# Side-chain substitutions in a minibinder against a Coemansia RNI-like protein

The site on this RNI-like protein from an unclassified Coemansia posed a mixed chemical problem. A binder had to satisfy the backbone hydrogen bonds of an exposed strand, cover nonpolar side chains and accommodate a neighboring cluster of carboxylates. None of the binders described here was made or assayed, and all structures and binding effects are predictions.

Target sequence: MLIGSCLNLKLLDMNLCGNMRSSEFVALFLPNIELCSSLEYLDICETGFSVQAMAQVLQLMPNLQHLDVSDTDADDDLLNVVSQSNTKLLYLAVGGCINISNAGIKRVVESCLQLQVVDIAECPFIDDYAFLEANNIKLEIDSERDTIH

Starting minibinder, 92 residues: EPPRIEYYPNATLATLPDGTQILARASADTPKVAGHARSGRVVRDGDRYYAVDADGRRTLVARSPDARKRLVRVRRFRVPDGVLFVFPFRRR

Co-folded model of the target and the binder:
């Protein structure tokens, strides 16, 4: 209801929504073509959505500039979708995604030509930092930026 | 001019002066508290969170909704006249 009634929604934070099923997530966006096309920021960190559901939704968001899929099951197949659909990304966070490799992240970097920052904290199979640095991408290897004590 | 912040049972909505909307989906189990300050690093004092600028001035930006909930990861959005902070809290 609230999401569908927001006429100028560009930034959506859904992190920690662990009680939403993947089918509900997809259904939220499927009838809302204008929302999907206008959205510039999506954070679905730690949500538990399936890769298939995330892929279905991300394919609808050609203008996305900021994506956070940290601490999800995101894998190289999802990043292939991102490389094809979300080519305007400036920021990508995949921290804690243990199923992403150098091949997946390289595909995104080669297709998302505006990408400036990639957060790869706790991604054990990403270790080709030289490629990322050679493309003028700022690496975030430690995503704990909070100074909460 | 600060963002207008509205709380709903399943979301926290911030509306910027130009009409741009930032929506943080929340729930009773995972409330999200929003606050605005010109700048600053976030510090905690009991159940309160402040943004502290370079001059040491403190602006209250959030209060923990429940003693049994813990702050997870603060989200920061650059907005006119500063930063909108979003504080997600999670039950242990």
């Amino acid at each position: 209801m609230l999401i569908g009634s927001c006429l100028n929604l560009k930034l959506l934070d859904m992190n920690l929504c662990g009680n939403m099923r993947s089918s509900e997530f997809v259904a939220l966006f499927l009838p809302n073509i204008e929302l999907c096309s206008s959205l510039e920021y999506l954070d679905i960190c730690e949500t538990g959505f399936s890769v298939q559901a995330m892929a279905q939704v991300l394919q609808l968001m050609p203008n996305l500039q900021h994506l956070d899929v940290s601490d999800t099951d995101a894998d190289d197949d999802l990043l292939n979708v991102v490389s094809q659909s979300n080519t305007k990304l400036l920021y990508l966070a995949v921290g804690g995604c243990i199923n992403i490799s150098n091949a997946g992240i390289k595909r995104v970097v080669e297709s998302c030509l505006q990408l400036q920052v990639v957060d790869i904290a706790e991604c054990p199979f990403i270790d080709d930092y030289a490629f990322l640095e050679a493309n003028n991408i700022k690496l975030e290897i430690d995503s704990e930026r909070d100074t909460i004590h | 001019e600060p963002p207008r912040i509205e709380y709903y049972p399943n979301a926290t909505l911030a509306t910027l002066p130009d009409g741009t909307q930032i929506l943080a989906r929340a729930s009773a189990d995972t409330p999200k508290v929003a606050g605005h300050a010109r700048s600053g690093r976030v510090v905690r004092d009991g159940d309160r969170y402040y943004a502290v600028d370079a001059d040491g001035r403190r602006t209250l930006v959030a209060r923990s909704p429940d003693a049994r909930k813990r702050l997870v990861r603060v989200r920061r959005f650059r907005v006119p006249d500063g930063v909108l902070f979003v504080f997600p809290f999670r039950r242990r």

In the starting model, the binder's third strand paired with the target backbone from N8 to D13, while its eighth and ninth strands faced the acidic cluster. Each mutant was built on, and compared with, the best design at that point, called the parent sequence.

## G19S, K32R and F77W

The predicted effect of G19S, K32R and F77W was much weaker binding. In the parent, the G19 backbone hydrogen-bonded to target N8, K32 formed a salt bridge with target D13, and F77 lay against target L11 and Y41. Each replacement added bulk and might have crowded the interface, but the mutant could not be placed reliably and no single cause emerged.

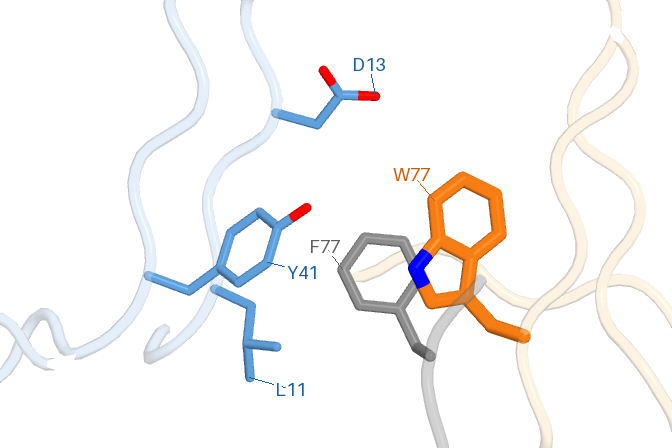
F77W overlaid on the parent's pose near target L11, D13 and Y41, with the old side chain gray, the new one orange and target residues blue. Dashes in these pictures mark polar contacts in a single prediction; the description keeps to bonds found in a majority of the models.

## T20N, R75N and V86N

Computationally, the binder carrying T20N, R75N and V86N bound far less favorably than the parent. T20 had rested against target K10, R75 had paired with target D43, and V86 had grazed target D13. Asparagine could not supply the charge of R75, a plausible cost, although the mutations were not separated and no dependable pose was found.

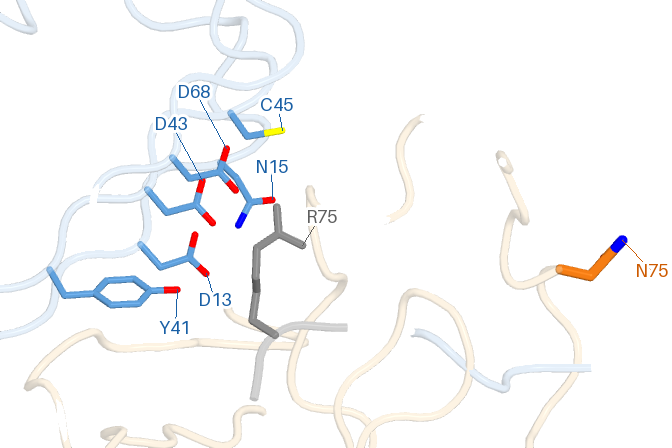
R75N overlaid on the parent's pose, with target D13, N15, Y41, D43, C45 and D68.

## V74I

V74I appeared, in the prediction, to impair binding severely. This eighth-strand valine had only brushed target I148. The mutant had no well-defined binding mode, and so slight a contact did not explain the cost of one added methylene.

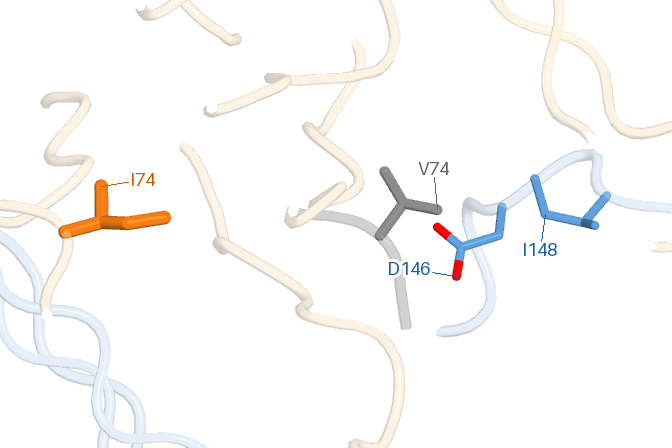
V74I overlaid on the parent's pose beside target D146 and I148.

## T30W, R44N and R73Y

The expected effect of T30W, R44N and R73Y was a large loss of affinity. Loop residue T30 had leaned on target L16, R44 had skimmed target I148 and H149, and R73 had formed a salt bridge with target D71. The mutant's placement was uncertain. A bulky indole in the loop or the loss of positive charge could have been responsible.

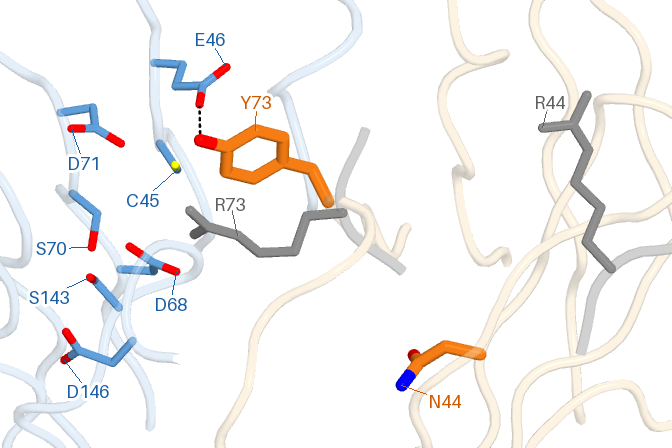
R73Y and R44N, with target residues including E46, D68, D71 and D146.

## A24L

In the model, the binder carrying A24L bound much less favorably than the parent. A24 sat in the pairing strand, against target D13. A larger nonpolar group beside a carboxylate might seem a poor match, but without a trustworthy pose the cause remained unknown.

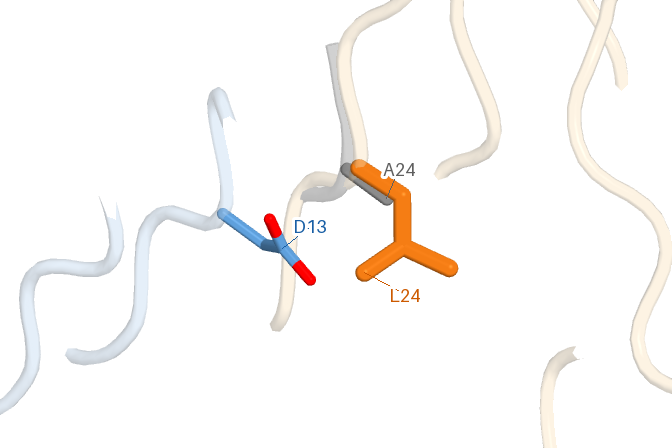
A24L beside target D13.

## A24L, V74I and P88S

Together, A24L, V74I and P88S were predicted to improve binding. L24 retained the contact with target D13, I74 settled against target D146, and S88 only grazed target N15 and L16, where proline had pressed on L16. Binder R73 gave up its salt bridge to target D71 and hydrogen-bonded to target N15.

A24L and V74I had each failed alone, so neither side chain was inherently incompatible with the site. Replacing proline restored a backbone NH in the ninth strand and may have let the sheet accommodate them, but P88S was never examined alone. This mutant became the parent sequence.

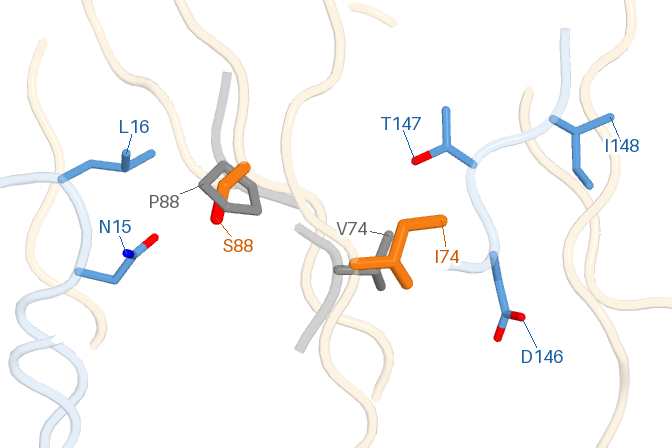
V74I and P88S, with target N15, L16, D146, T147 and I148.

## A11L

The computed effect of A11L was far weaker binding. This second-strand alanine had lain just within reach of target L2. Leucine might have extended that nonpolar contact, yet no credible complex emerged, perhaps because there was too little room.

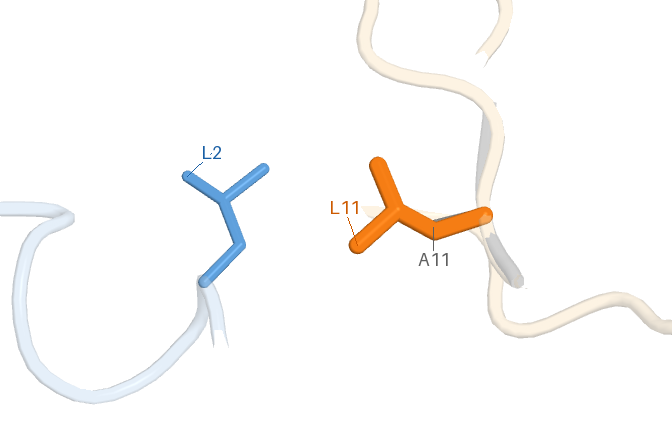
Binder A11L beside target L2.

## V86S

Computationally, the binder carrying V86S bound favorably compared with the parent. V86 had made no persistent contact, whereas S86 lightly touched target D13. Binder T30 and V42 gained hydrogen bonds to the backbone of target L16 and H149, respectively, although R73 lost salt bridges to target D43 and D68. A small hydroxyl may have suited the nearby carboxylate better than valine did, or the benefit may have been indirect. The mutation was carried forward.

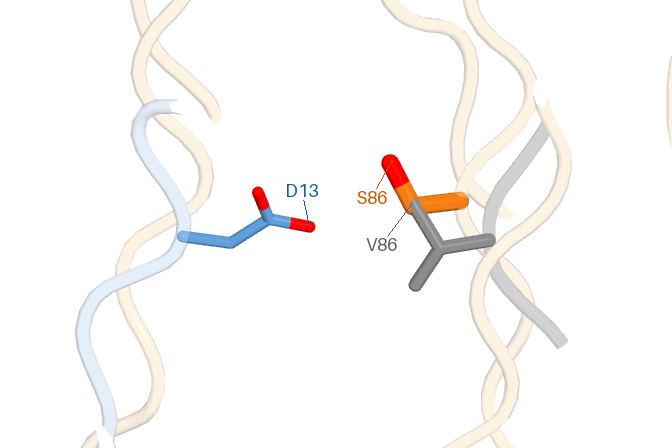
V86S beside target D13.

## V79I

V79I appeared to have essentially no effect on predicted binding. Neither side chain at this loop position engaged the target consistently, and the parent was retained.

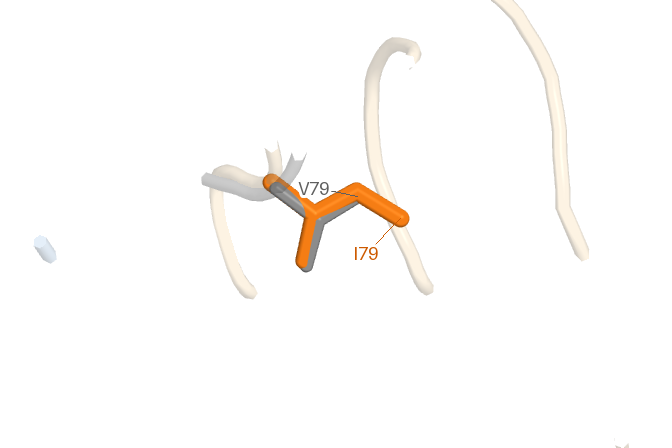
V79I, with no target residue close enough to be drawn.

## E1R, D55R and V79I

The predicted effect of E1R, D55R and V79I was weaker binding. All were loop positions without lasting target contacts before or after, although binder R73 no longer lay against target N15. Because V79I alone had been neutral, the charge reversals or the combination seemed responsible, for reasons the contacts did not reveal.

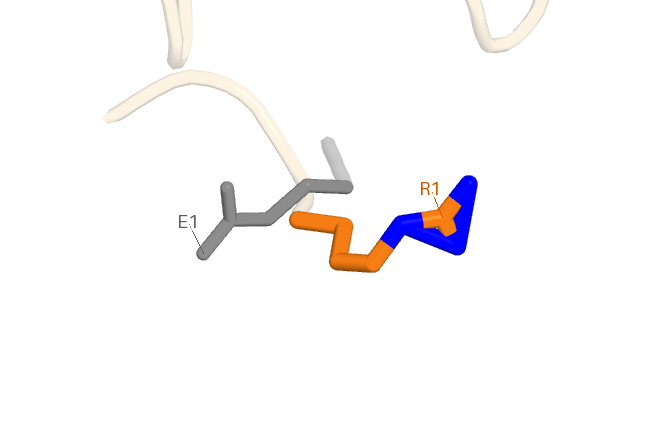
E1R, with no target residue within drawing range.

## R25A, K32S and F77Y

In the model, the binder carrying R25A, K32S and F77Y bound far less favorably than the parent. A25 preserved backbone pairing with target D13 and contact with target M14, but could not reach target C17. S32 lost the lysine's hydrogen bond to the backbone of target N15. Y77 kept the phenylalanine's contacts and added a hydrogen bond to target D13. Shortening the long side chains probably cost more than that hydroxyl returned.

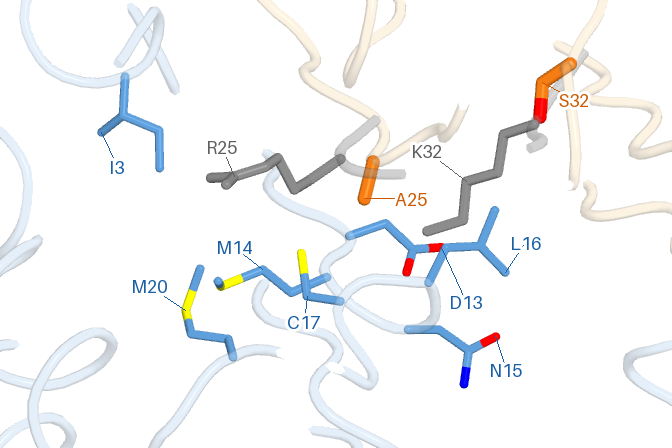
R25A and K32S, with target residues including D13, M14, N15, L16 and C17.

## D55R

D55R was predicted to leave binding about the same. The loop residue stayed clear of the target. Elsewhere, binder D29 gained a hydrogen bond to target N19, while V42 lost its pairing with target H149. The parent was kept, and the earlier loss with E1R, D55R and V79I now pointed toward E1R or the combination.

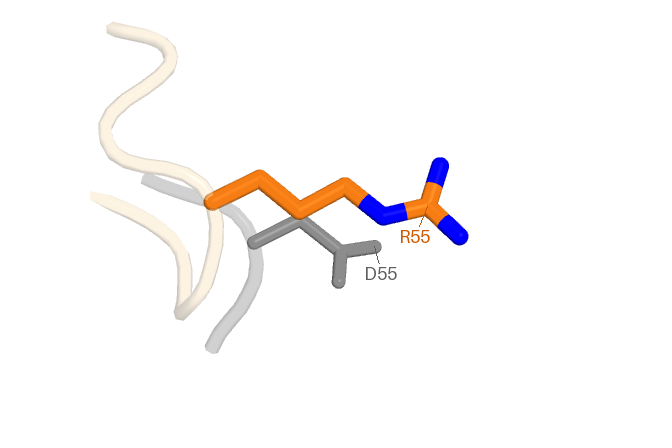
D55R, with no target residue near enough to be shown.

## R25K, R73L and S88E

The modelled effect of R25K, R73L and S88E was much weaker binding. K25 reproduced the arginine's contacts. L73, however, disengaged, forfeiting packing against target N15 and L16 and salt bridges to target E46 and D146. E88 only skimmed target L16 and brought negative charge toward an acidic surface. The changes at 73 and 88 were thus the likelier causes, though neither was isolated.

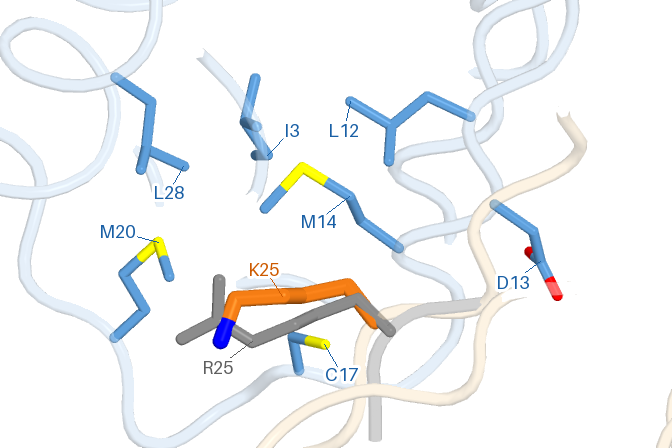
R25K, with target residues including D13, M14, C17 and M20.

## V33I, D55R and K69L

Computationally, the binder carrying V33I, D55R and K69L bound far more favorably than the parent. None of these positions held a stable target contact before or after. Nevertheless, binder Q21 gained backbone pairing with target L11, V72 returned to target L16, and R73 recovered its salt bridge to target D71.

D55R alone had been neutral. The larger nonpolar surfaces of I33 and L69, in the fourth and eighth strands, may have steadied the binder's fold, but individual credit could not be assigned. This mutant became the parent sequence.

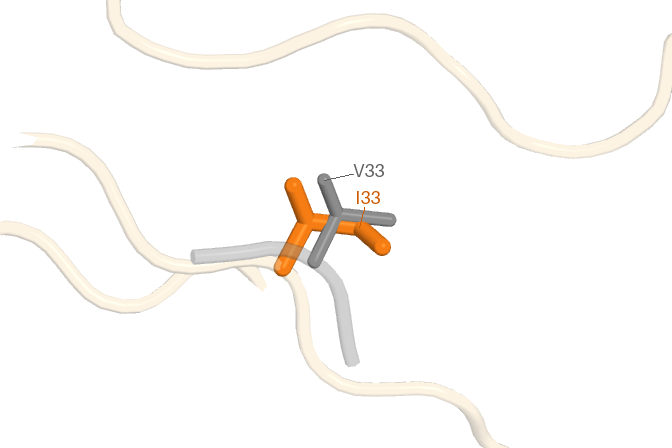
V33I, with no target residue close enough to be drawn.

## Q21L, R25L and K32I

Q21L, R25L and K32I appeared, in the prediction, to impair binding greatly. Q21 had hydrogen-bonded to the backbone of target L7 and N8, K32 had done likewise with target N15, and R25 had stretched across target M14, C17 and M20. The aliphatic replacements lacked side-chain hydrogen-bond donors and had less reach, which may explain why no reliable pose remained.

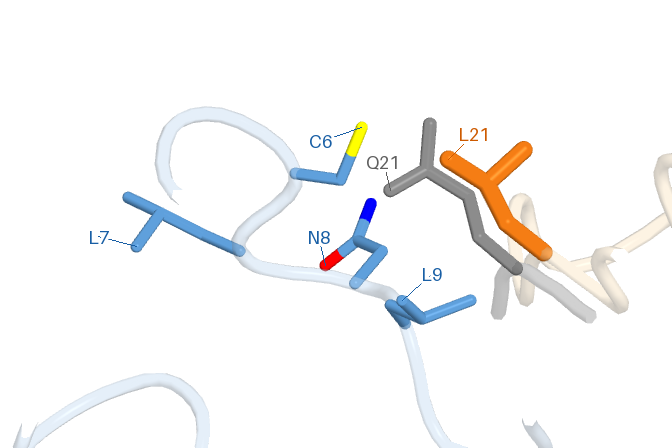
Q21L, with target C6, L7, N8 and L9.

## R75Q

The predicted effect of R75Q was far weaker binding. Despite lying near the like charge of target R145, R75 had formed salt bridges with target D43, D68 and D146. Glutamine offered only neutral hydrogen bonds to target N15 and D43. Binder R73 picked up target D43 and D68, evidently without compensating. This single mutation suggested that the cluster needed a cation at 75, consistent with the earlier mutant containing R75N.

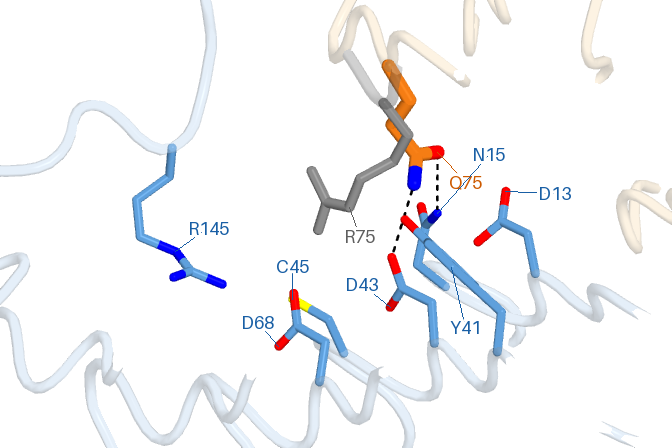
R75Q, with target D13, N15, Y41, D43, C45, D68 and R145.

## The resulting design and the preferences of the site

The best design carried A24L, V33I, D55R, K69L, V74I, V86S and P88S. It had a confidently modelled interface and was predicted to bind far better than the starting design.

Final sequence: EPPRIEYYPNATLATLPDGTQILLRASADTPKIAGHARSGRVVRDGDRYYAVDARGRRTLVARSPDARLRLVRIRRFRVPDGVLFSFSFRRR

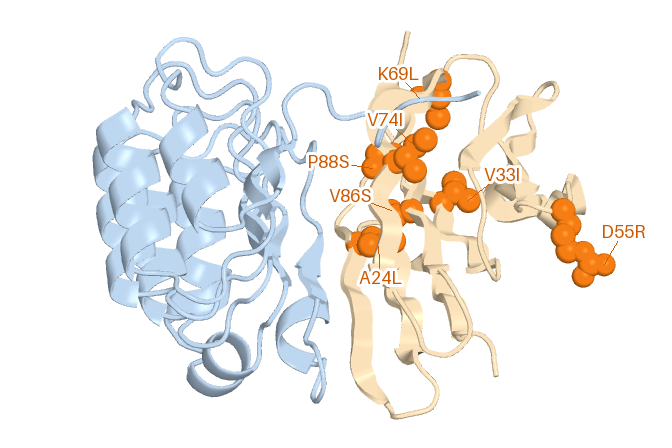
The whole final complex, with the target pale blue, the binder pale orange and side chains that differ from the start as orange spheres.

The predictions favored a binder strand, residues 21 to 25, paired with the target backbone from N8 to D13. Nonpolar cover came from binder L23 on target L2, I3, L9 and L12, and from aromatic F77 on target L11 and Y41. Long polar side chains seemed to suit binder positions 21, 25 and 32, although these were only changed in combinations.

The acidic cluster favored arginine, most clearly at binder position 75, with R73 and R90 also pairing with target E46. Serine suited binder position 86 and, in combination, 88, while nonpolar residues at 33 and 69 accompanied a large predicted gain without contacting the target. The predictions argued against removing the cluster's cationic partners, placing leucine at binder position 11, or enlarging 24 or 74 alone while proline remained at 88.